# Tuning an antibody against phage regulatory protein CII

The target is phage regulatory protein CII (CP76): MYQDQFEAIALAIADSGKPFKLVAAHVFPDMKPASAYARLKACCSAAGDQRLSLGHLLMLMQFCERYDPLYFLCDELGLRRPRKREPDDEHEDEAVKLVEVINQAADTMNRAVRAMEQLKVRGGIRAVA

The starting antibody Fv, numbered sequentially along each chain, is: VH: QVQLQESGPGLVKPSETLSLTCTVSGFIDDPHWDHWVRQAPGKGLEWLGVIILNETTRYNTPFTSRLTISVDTSKNQFSLKLSSVTAADTAVYYCARRITISRIHWGQGTLVTVSS VL: EIVLTQSPDFQSVTPKEKVTITCRASQSVNKYLHWYQQKPDQSPKLLIKHASTLMSGIPSRFSGSGSGTDFTLTINSLEAEDAATYYCQQTLQLPFTFGQGTKLEIK

Co-folded model of the target and the binder:
């Protein structure tokens, strides 16, 4: 089980067999290589406020061929982790289920991010007080 | 090229703290995970813990109360402290830097003996 | 935590013969299972990543297969230099874990 979304993202990259810079270039193809690298590194850290969009997260999982962010969301939602589609599976039904899981996971992640930002605001308010 | 070298006392008394440092030489531009793994004499490999991206530590369950992994980025070093040691902590200790699963650099290992 | 159980613990093998080592995970690790070779007084060496991908510089007599919970390392024609202890490792999730090891000796 993952500690948080940042561990899941970091593990997906680290165990993909792909260089970090190459993953960053793939996820952010419209950015200069140095900027893509810096952005992806920031997305792996809880310390900042940079986050991957759902589309960028999908590109990351596809390229890395690891699904740790999806598994994190499934675990948090109490859902069973899906298996990869096999050639003789009913592709349409499984694709619809996976899209539903991804959408549910994205909503949960957005709520978690908002909750974390509310804690930062409360922490800042307390520090002023 | 990237090279790792463990350093620290080879003999530690029971109940004291085992302290090791891994010094990494060579230029590394990539984010990395820094691990400690140990191997008791005649036994298998045991994963102890990791510091992820020089930021977050995770420890194997039996060690959560005794193990501290830290980093000194200015010296390109990461360290292990294991408190309250017993003879069961006698082992060869390895450090490893993982940049990807395909790019893992291991130290040569250092034997630490816990004995009176 | 994910427990990896290797079989056998020890095997004495005649050169040129086929060797099969198994690793069973307590829960699915998908393909995130790796094989290490460790010779006496040396650090571990990665042989196979992601169940079946042979690392650069490793002889083609080594192969790996499996996914989910059941994995196999095969050495098709054992050579004297293959005498070592072999470990599987999972990296699906933290804590990372190793199997207990399989020691191969040459008869």
């Amino acid at each position: 089980m993952y500690q948080d979304q940042f561990e899941a993202i970091a593990l997906a990259i680290a165990d993909s067999g792909k260089p970090f810079k190459l993953v960053a270039a793939h996820v952010f193809p419209d950015m200069k290589p140095a900027s893509a690298y810096a952005r992806l590194k920031a997305c792996c850290s809880a310390a900042g406020d940079q986050r991957l969009s759902l589309g960028h997260l999908l590109m990351l999982m596809q390229f890395c061929e690891r699904y740790d962010p999806l598994y994190f969301l499934c675990d948090e939602l109490g859902l069973r982790r899906p298996r990869k589609r096999e050639p003789d599976d009913e592709h349409e039904d499984e694709a619809v289920k996976l899209v539903e899981v991804i959408n549910q996971a994205a909503d949960t992640m957005n709520r978690a991010v908002r909750a974390m930002e509310q804690l930062k605001v409360r922490g800042g308010i307390r520090a002023v007080a | 090229q990237v090279q790792l070298q463990e350093s620290g006392p080879g003999l530690v008394k029971p109940s004291e703290t085992l302290s090791l440092t891994c010094t990494v030489s060579g230029f590394i531009d990539d984010p990395h995970w820094d691990h400690w793994v140990r191997q008791a004499p005649g036994k298998g490999l045991e994963w102890l813990g990791v510091i992820i991206l020089n930021e977050t530590t995770r420890y194997n369950t039996p060690f959560t109360s005794r193990l501290t992994i830290s980093v000194d980025t200015s010296k390109n070093q990461f360290s292990l402290k294991l408190s309250s040691v017993t003879a069961a902590d006698t082992a060869v200790y390895y450090c490893a830097r993982r940049i990807t699963i395909s790019r893992i650099h291991w130290g040569q290992g250092t034997l630490v003996t816990v004995s009176s | 935590e994910i427990v990896l159980t290797q079989s056998p613990d020890f095997q004495s093998v005649t050169p040129k013969e086929k060797v099969t080592i198994t690793c069973r995970a307590s829960q699915s690790v998908n393909k995130y299972l790796h094989w290490y070779q460790q010779k006496p007084d040396q650090s571990p060496k990665l042989l196979i990543k992601h169940a079946s991908t042979l690392m650069s510089g490793i002889p083609s007599r080594f192969s790996g297969s499996g996914s989910g919970t059941d994995f196999t390392l095969t050495i098709n024609s054992l050579e004297a230099e293959d005498a070592a202890t072999y470990y599987c490792q999972q990296t699906l999730q933290l804590p990372f874990t190793f199997g207990q090891g399989t020691k191969l000796e040459i008869k």

All structures and binding outcomes here are computed predictions, and none has been measured.

## The light chain around target R66

What happens with L to F at position 92 of the light chain?

Prediction: The candidate is far less likely to bind. In CDR-L3, light-chain L92 hydrogen-bonds to target R66 through its backbone. Phenylalanine could make that bond too, yet no reliable complex emerges, so its rigid ring may fit poorly.

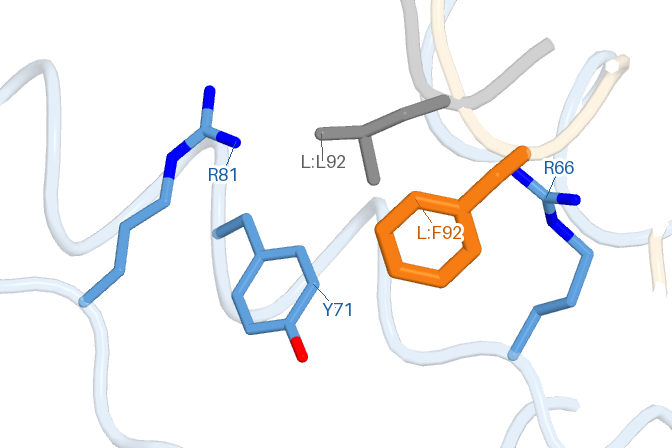
Light-chain L to F at position 92 near target R66, Y71 and R81, with the old side chain gray, the new one orange and target residues blue. Throughout, dashed lines are the polar contacts of just the one model drawn; the text follows the consensus of the predictions, so the two can differ.

How about Y to D at position 32 of the light chain?

Prediction: Binding becomes much less likely. This CDR-L1 tyrosine rests against target R66 and hydrogen-bonds to the backbone of target E65. Aspartate might attract the arginine, but probably lacks the reach and surface to replace the ring.

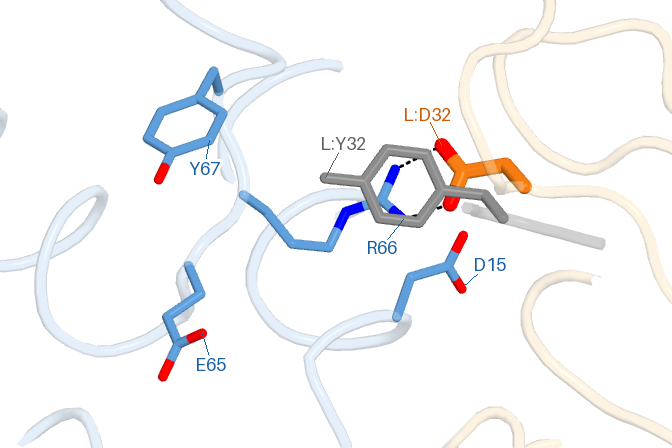
Light-chain Y to D at position 32, with target D15, E65, R66 and Y67.

## Along the target helix from E7 to D15

What if the heavy chain takes W to F at position 33 and E to T at position 55?

Prediction: The modelled chance of binding falls sharply. Heavy-chain W33 in CDR-H1 covers target A10, L11 and A14, while heavy-chain E55 in CDR-H2 hydrogen-bonds to target S45. Both replacements are smaller, and this pair alone cannot separate their effects.

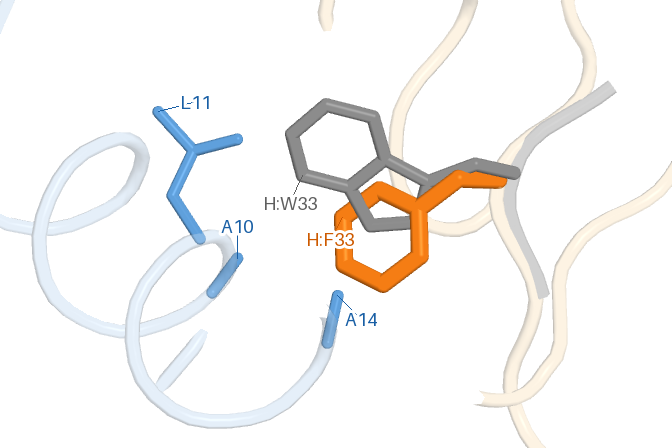
Heavy-chain W to F at position 33, with target A10, L11 and A14.

Does I to V at position 52 of the heavy chain matter?

Prediction: Binding is about as likely as before. Either CDR-H2 side chain only grazes target A10, so the extra carbon seems to contribute little. The starting sequence remains the best design so far.

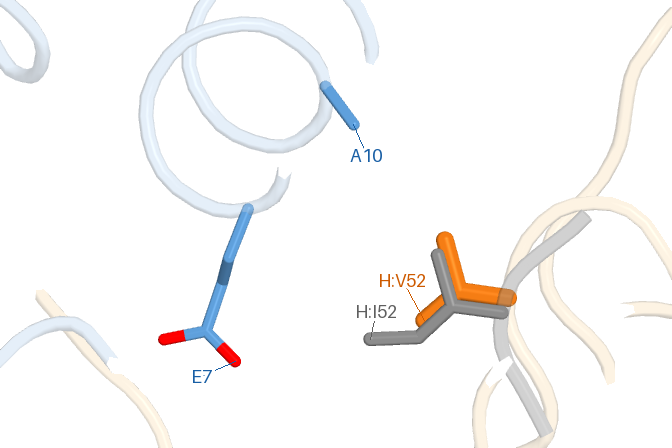
Heavy-chain I to V at position 52, near target E7 and A10.

What does I to N at position 101 of the heavy chain do?

Prediction: It makes binding far less likely. Heavy-chain I101 in CDR-H3 lies against target D15 and shares a backbone-to-backbone hydrogen bond with target A14. Its branched, nonpolar side chain may position the loop in a way that polar asparagine cannot.

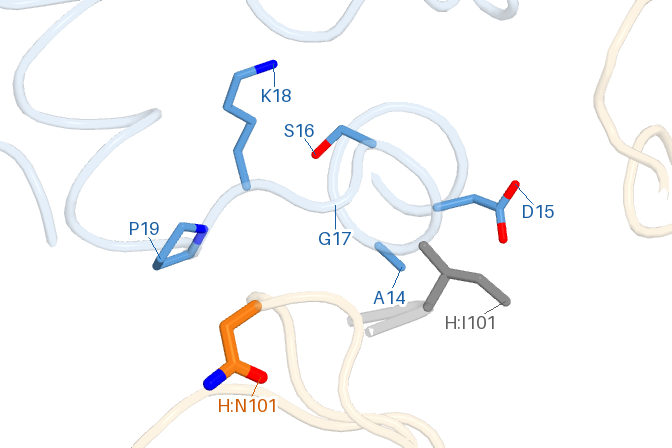
Heavy-chain I to N at position 101, overlaid on the earlier pose beside target A14 through P19.

And I to R at position 101 of the heavy chain, with T to Y at position 91 of the light chain?

Prediction: This pair is much less likely to bind. Both original residues contact target D15, and light-chain T91 in CDR-L3 also bonds to target R66 through its backbone. Arginine could in principle pair with the aspartate, but either larger side chain may crowd the site.

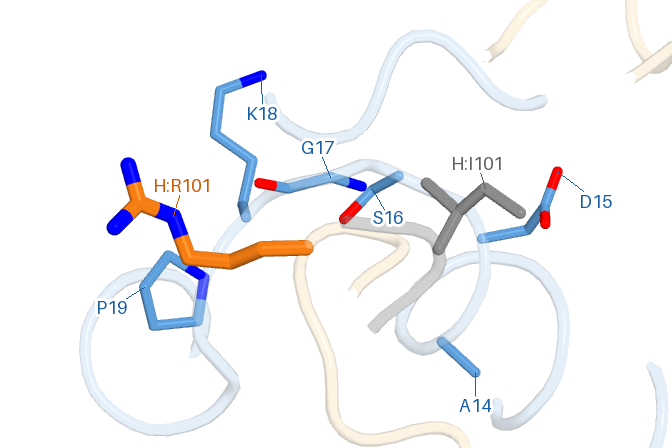
Heavy-chain I to R at position 101, overlaid on the earlier pose near target A14, D15 and G17.

## Contacts from CDR-H1, CDR-H2 and CDR-L3

What if the heavy chain swaps charges, with E to R at position 55 and R to E at position 58?

Prediction: The model rates binding far less likely. In CDR-H2, heavy-chain R58 forms a salt bridge with target E7 and touches target Q3. Glutamate there would probably repel E7, and the other mutation risks the bond to target S45. Either could be responsible.

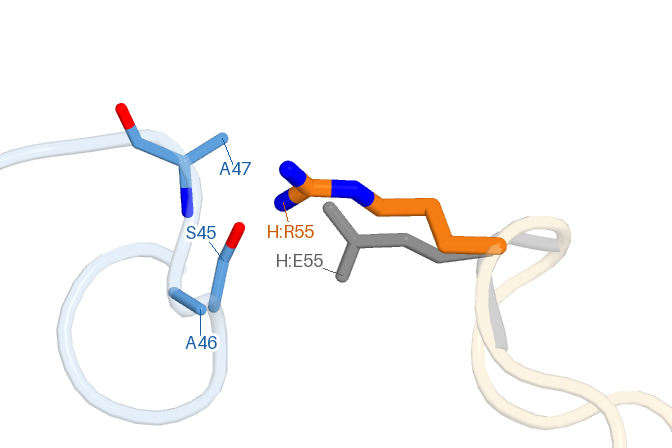
Heavy-chain E to R at position 55, placed on the earlier pose beside target S45, A46 and A47.

How does L to K at position 92 of the light chain fare?

Prediction: It is much less likely to bind. Lysine brings positive charge near target R66, the partner of this residue's backbone. With phenylalanine also disfavored, leucine's shape and neutrality may both help support that hydrogen bond.

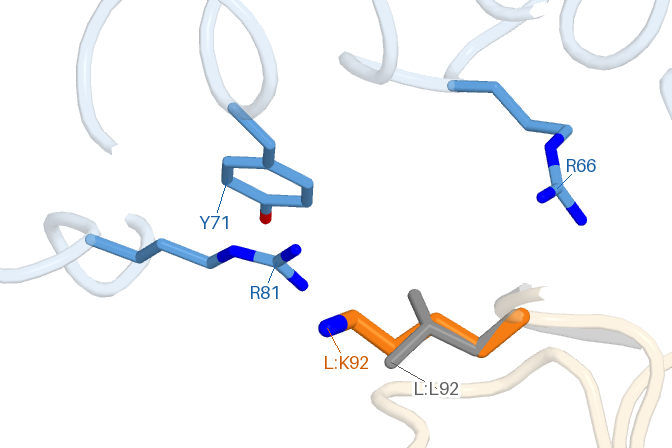
Light-chain L to K at position 92, placed on the earlier pose near target R66, Y71 and R81.

What about W to V at position 33 of the heavy chain, plus F to M at position 96 of the light chain?

Prediction: The likelihood of binding drops steeply. Heavy-chain W33 and light-chain F96, in CDR-L3, both press on target L11. The replacements stay hydrophobic but give up two rings, perhaps leaving gaps. Their separate costs are unknown.

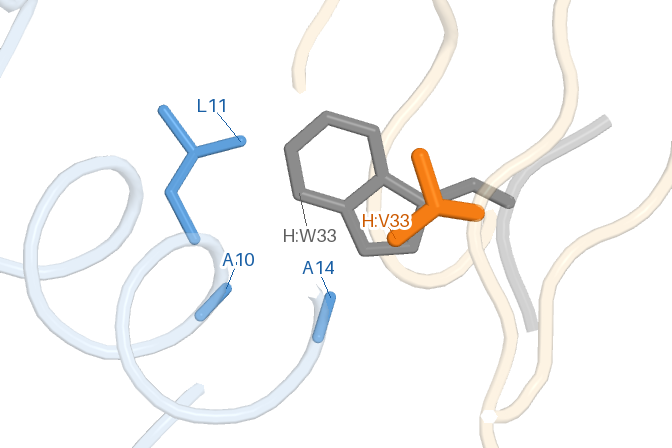
Heavy-chain W to V at position 33, facing target A10, L11 and A14.

What does E to T at position 55 of the heavy chain do alone?

Prediction: By itself, it leaves the antibody far less likely to bind. Threonine can form hydrogen bonds, but may be too short to reach target S45 as glutamate does.

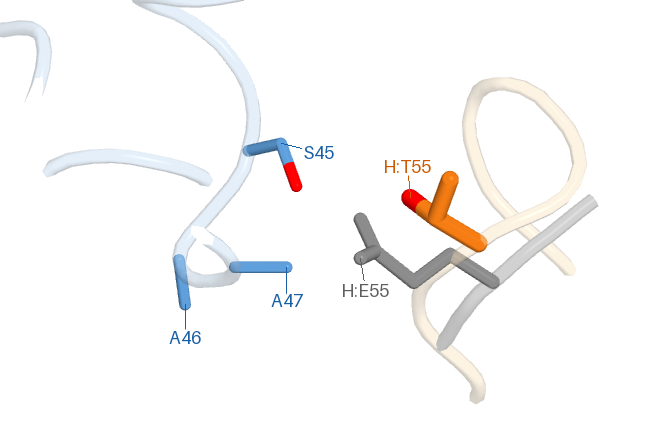
Heavy-chain E to T at position 55, with target S45, A46 and A47.

And W to F at position 33 of the heavy chain alone?

Prediction: Binding is again much less likely, so either half of the earlier pair suffices for a large loss. Covering target A10, L11 and A14 seems to take tryptophan's broad double ring.

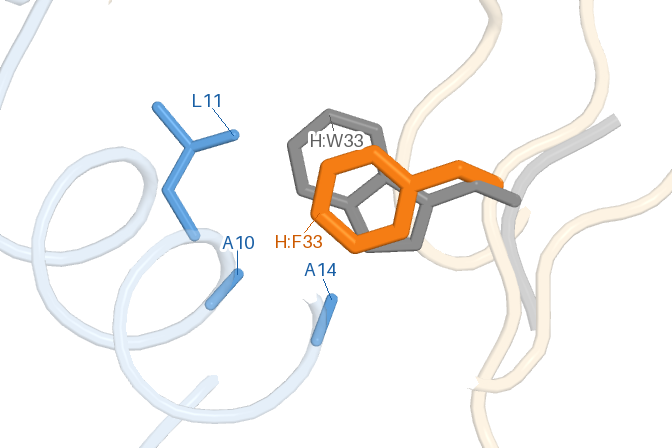
Heavy-chain W to F at position 33, beside target A10, L11 and A14.

What follows from L to N at position 94 of the light chain?

Prediction: The candidate is far less likely to bind. Light-chain L94 in CDR-L3 leans on target E7. Glutamate has nonpolar carbons behind its charged tip, and leucine plausibly suits them better than asparagine does.

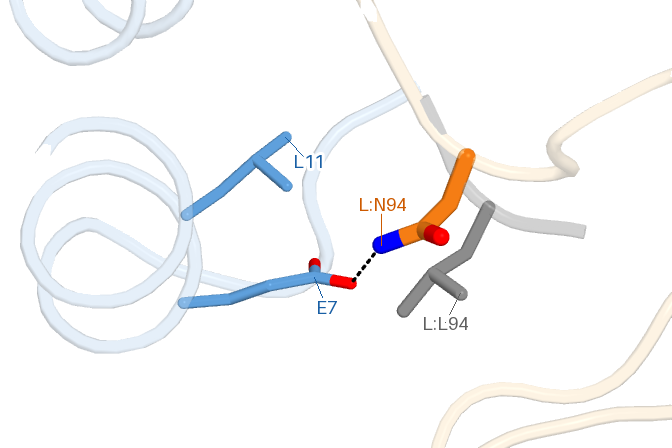
Light-chain L to N at position 94, with target E7 and L11.

What if the heavy chain takes D to F at position 30 and E to Q at position 55?

Prediction: Binding becomes much less likely. Heavy-chain D30 in CDR-H1 only brushes target K21, and glutamine could still bond to target S45, so the contacts offer no clear explanation. Added bulk or the loss of two negative charges might matter. No mutation has yet been carried forward.

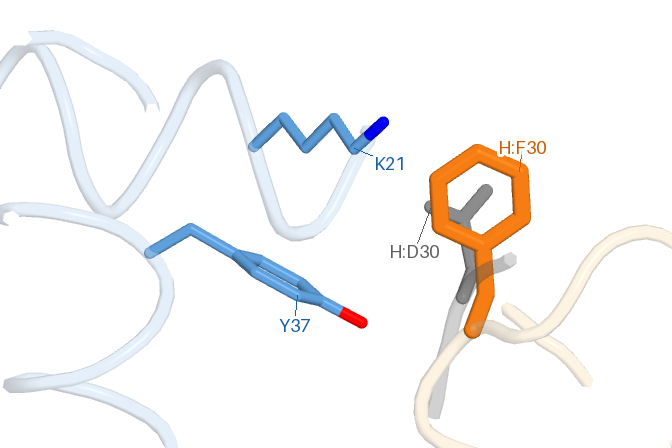
Heavy-chain D to F at position 30, overlaid on the earlier pose near target K21 and Y37.

## The heavy chain around target G17 and Y37

How about T to N at position 100 of the heavy chain?

Prediction: This candidate is more likely to bind and becomes the best design so far. Both CDR-H3 residues sit against target G17, so the contacts do not explain the gain. Asparagine's amide may better suit the exposed backbone of that target loop.

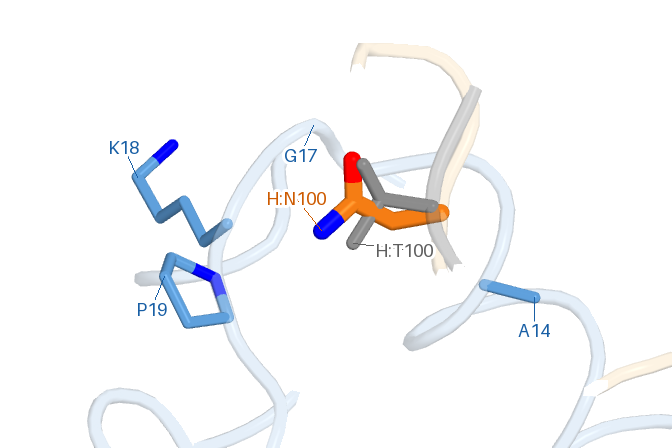
Heavy-chain T to N at position 100, with target A14, G17, K18 and P19.

On that design, what do P to V at position 31 and S to D at position 102 of the heavy chain do?

Prediction: Together they make binding more likely, and both are kept. In CDR-H1, heavy-chain P31 touches target F20 and Y37. Valine keeps F20, reaches target K41 and forms a backbone hydrogen bond to Y37. Heavy-chain position 102, in CDR-H3, just skims target G17 before and after.

Elsewhere, heavy-chain D30 gains a hydrogen bond to target Y37, heavy-chain R58 a salt bridge to target D4, and light-chain L92 a contact with target Y71. Removing proline's constraint may let the loop settle, but neither mutation is tested alone.

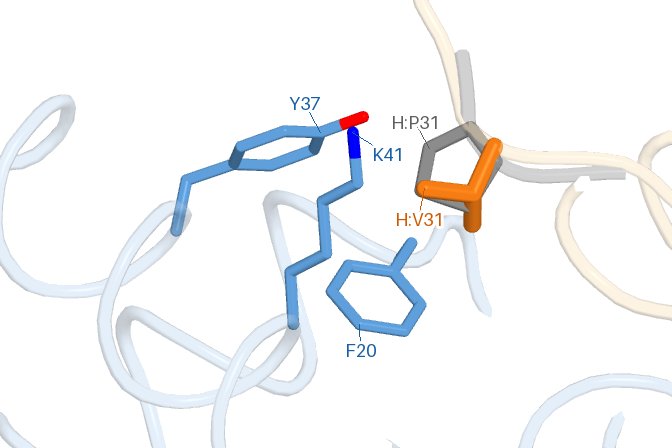
Heavy-chain P to V at position 31, with target F20, Y37 and K41.

What happens on adding R to M at position 98 of the heavy chain?

Prediction: Binding is more likely still, and the mutation stays. Heavy-chain R98 in CDR-H3 forms a salt bridge with target D15, whereas methionine only grazes target A14. The recent contacts with target D4 and Y71 also go, but heavy-chain N100 now rests on target A14 and heavy-chain D102 on target G17. Perhaps accommodating a bulky, charged arginine costs more than its salt bridge returns.

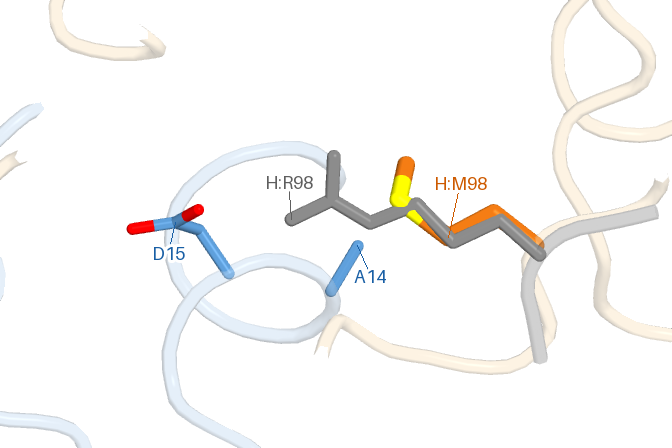
Heavy-chain R to M at position 98, near target A14 and D15.

## The whole interface

The best design overall carries heavy-chain V31, M98, N100 and D102 with an unchanged light chain. By the model, it is far more likely to bind than the start.

Its sequence is: VH: QVQLQESGPGLVKPSETLSLTCTVSGFIDDVHWDHWVRQAPGKGLEWLGVIILNETTRYNTPFTSRLTISVDTSKNQFSLKLSSVTAADTAVYYCARMINIDRIHWGQGTLVTVSS VL: EIVLTQSPDFQSVTPKEKVTITCRASQSVNKYLHWYQQKPDQSPKLLIKHASTLMSGIPSRFSGSGSGTDFTLTINSLEAEDAATYYCQQTLQLPFTFGQGTKLEIK

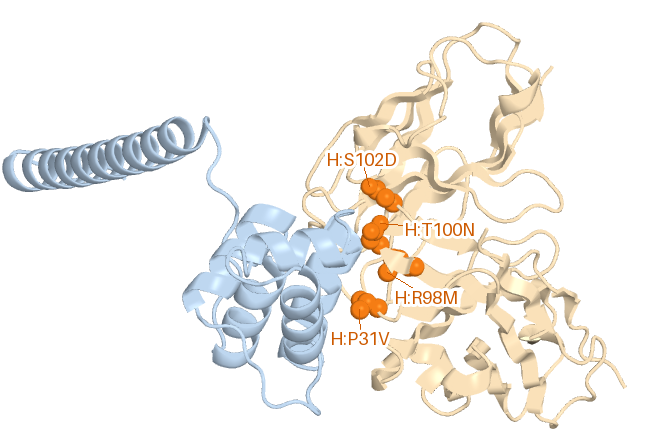
The final complex, with the target pale blue, the antibody pale orange and side chains that differ from the start as orange spheres.

For this target, the predictions favor broad hydrophobic cover of the helix from E7 to D15. That means tryptophan at heavy-chain 33, supported by light-chain F96, and branched nonpolar residues at heavy-chain 101 and light-chain 94. Around target R66, they favor light-chain Y32 and L92.

Polar contacts complete the modelled interface. Heavy-chain E55 reaches target S45, heavy-chain R58 pairs with target E7, and heavy-chain D30 pairs with target K41, next to the valine at 31. Target D15 takes hydrogen bonds from light-chain H34, H50 and T91, with neutral methionine preferred over arginine at heavy-chain 98. Asparagine is favored at heavy-chain 100, against target G17.

The predictions argue against shrinking the aromatic residues, making the nonpolar contacts polar, enlarging light-chain L92, shortening heavy-chain E55 or swapping the CDR-H2 charges.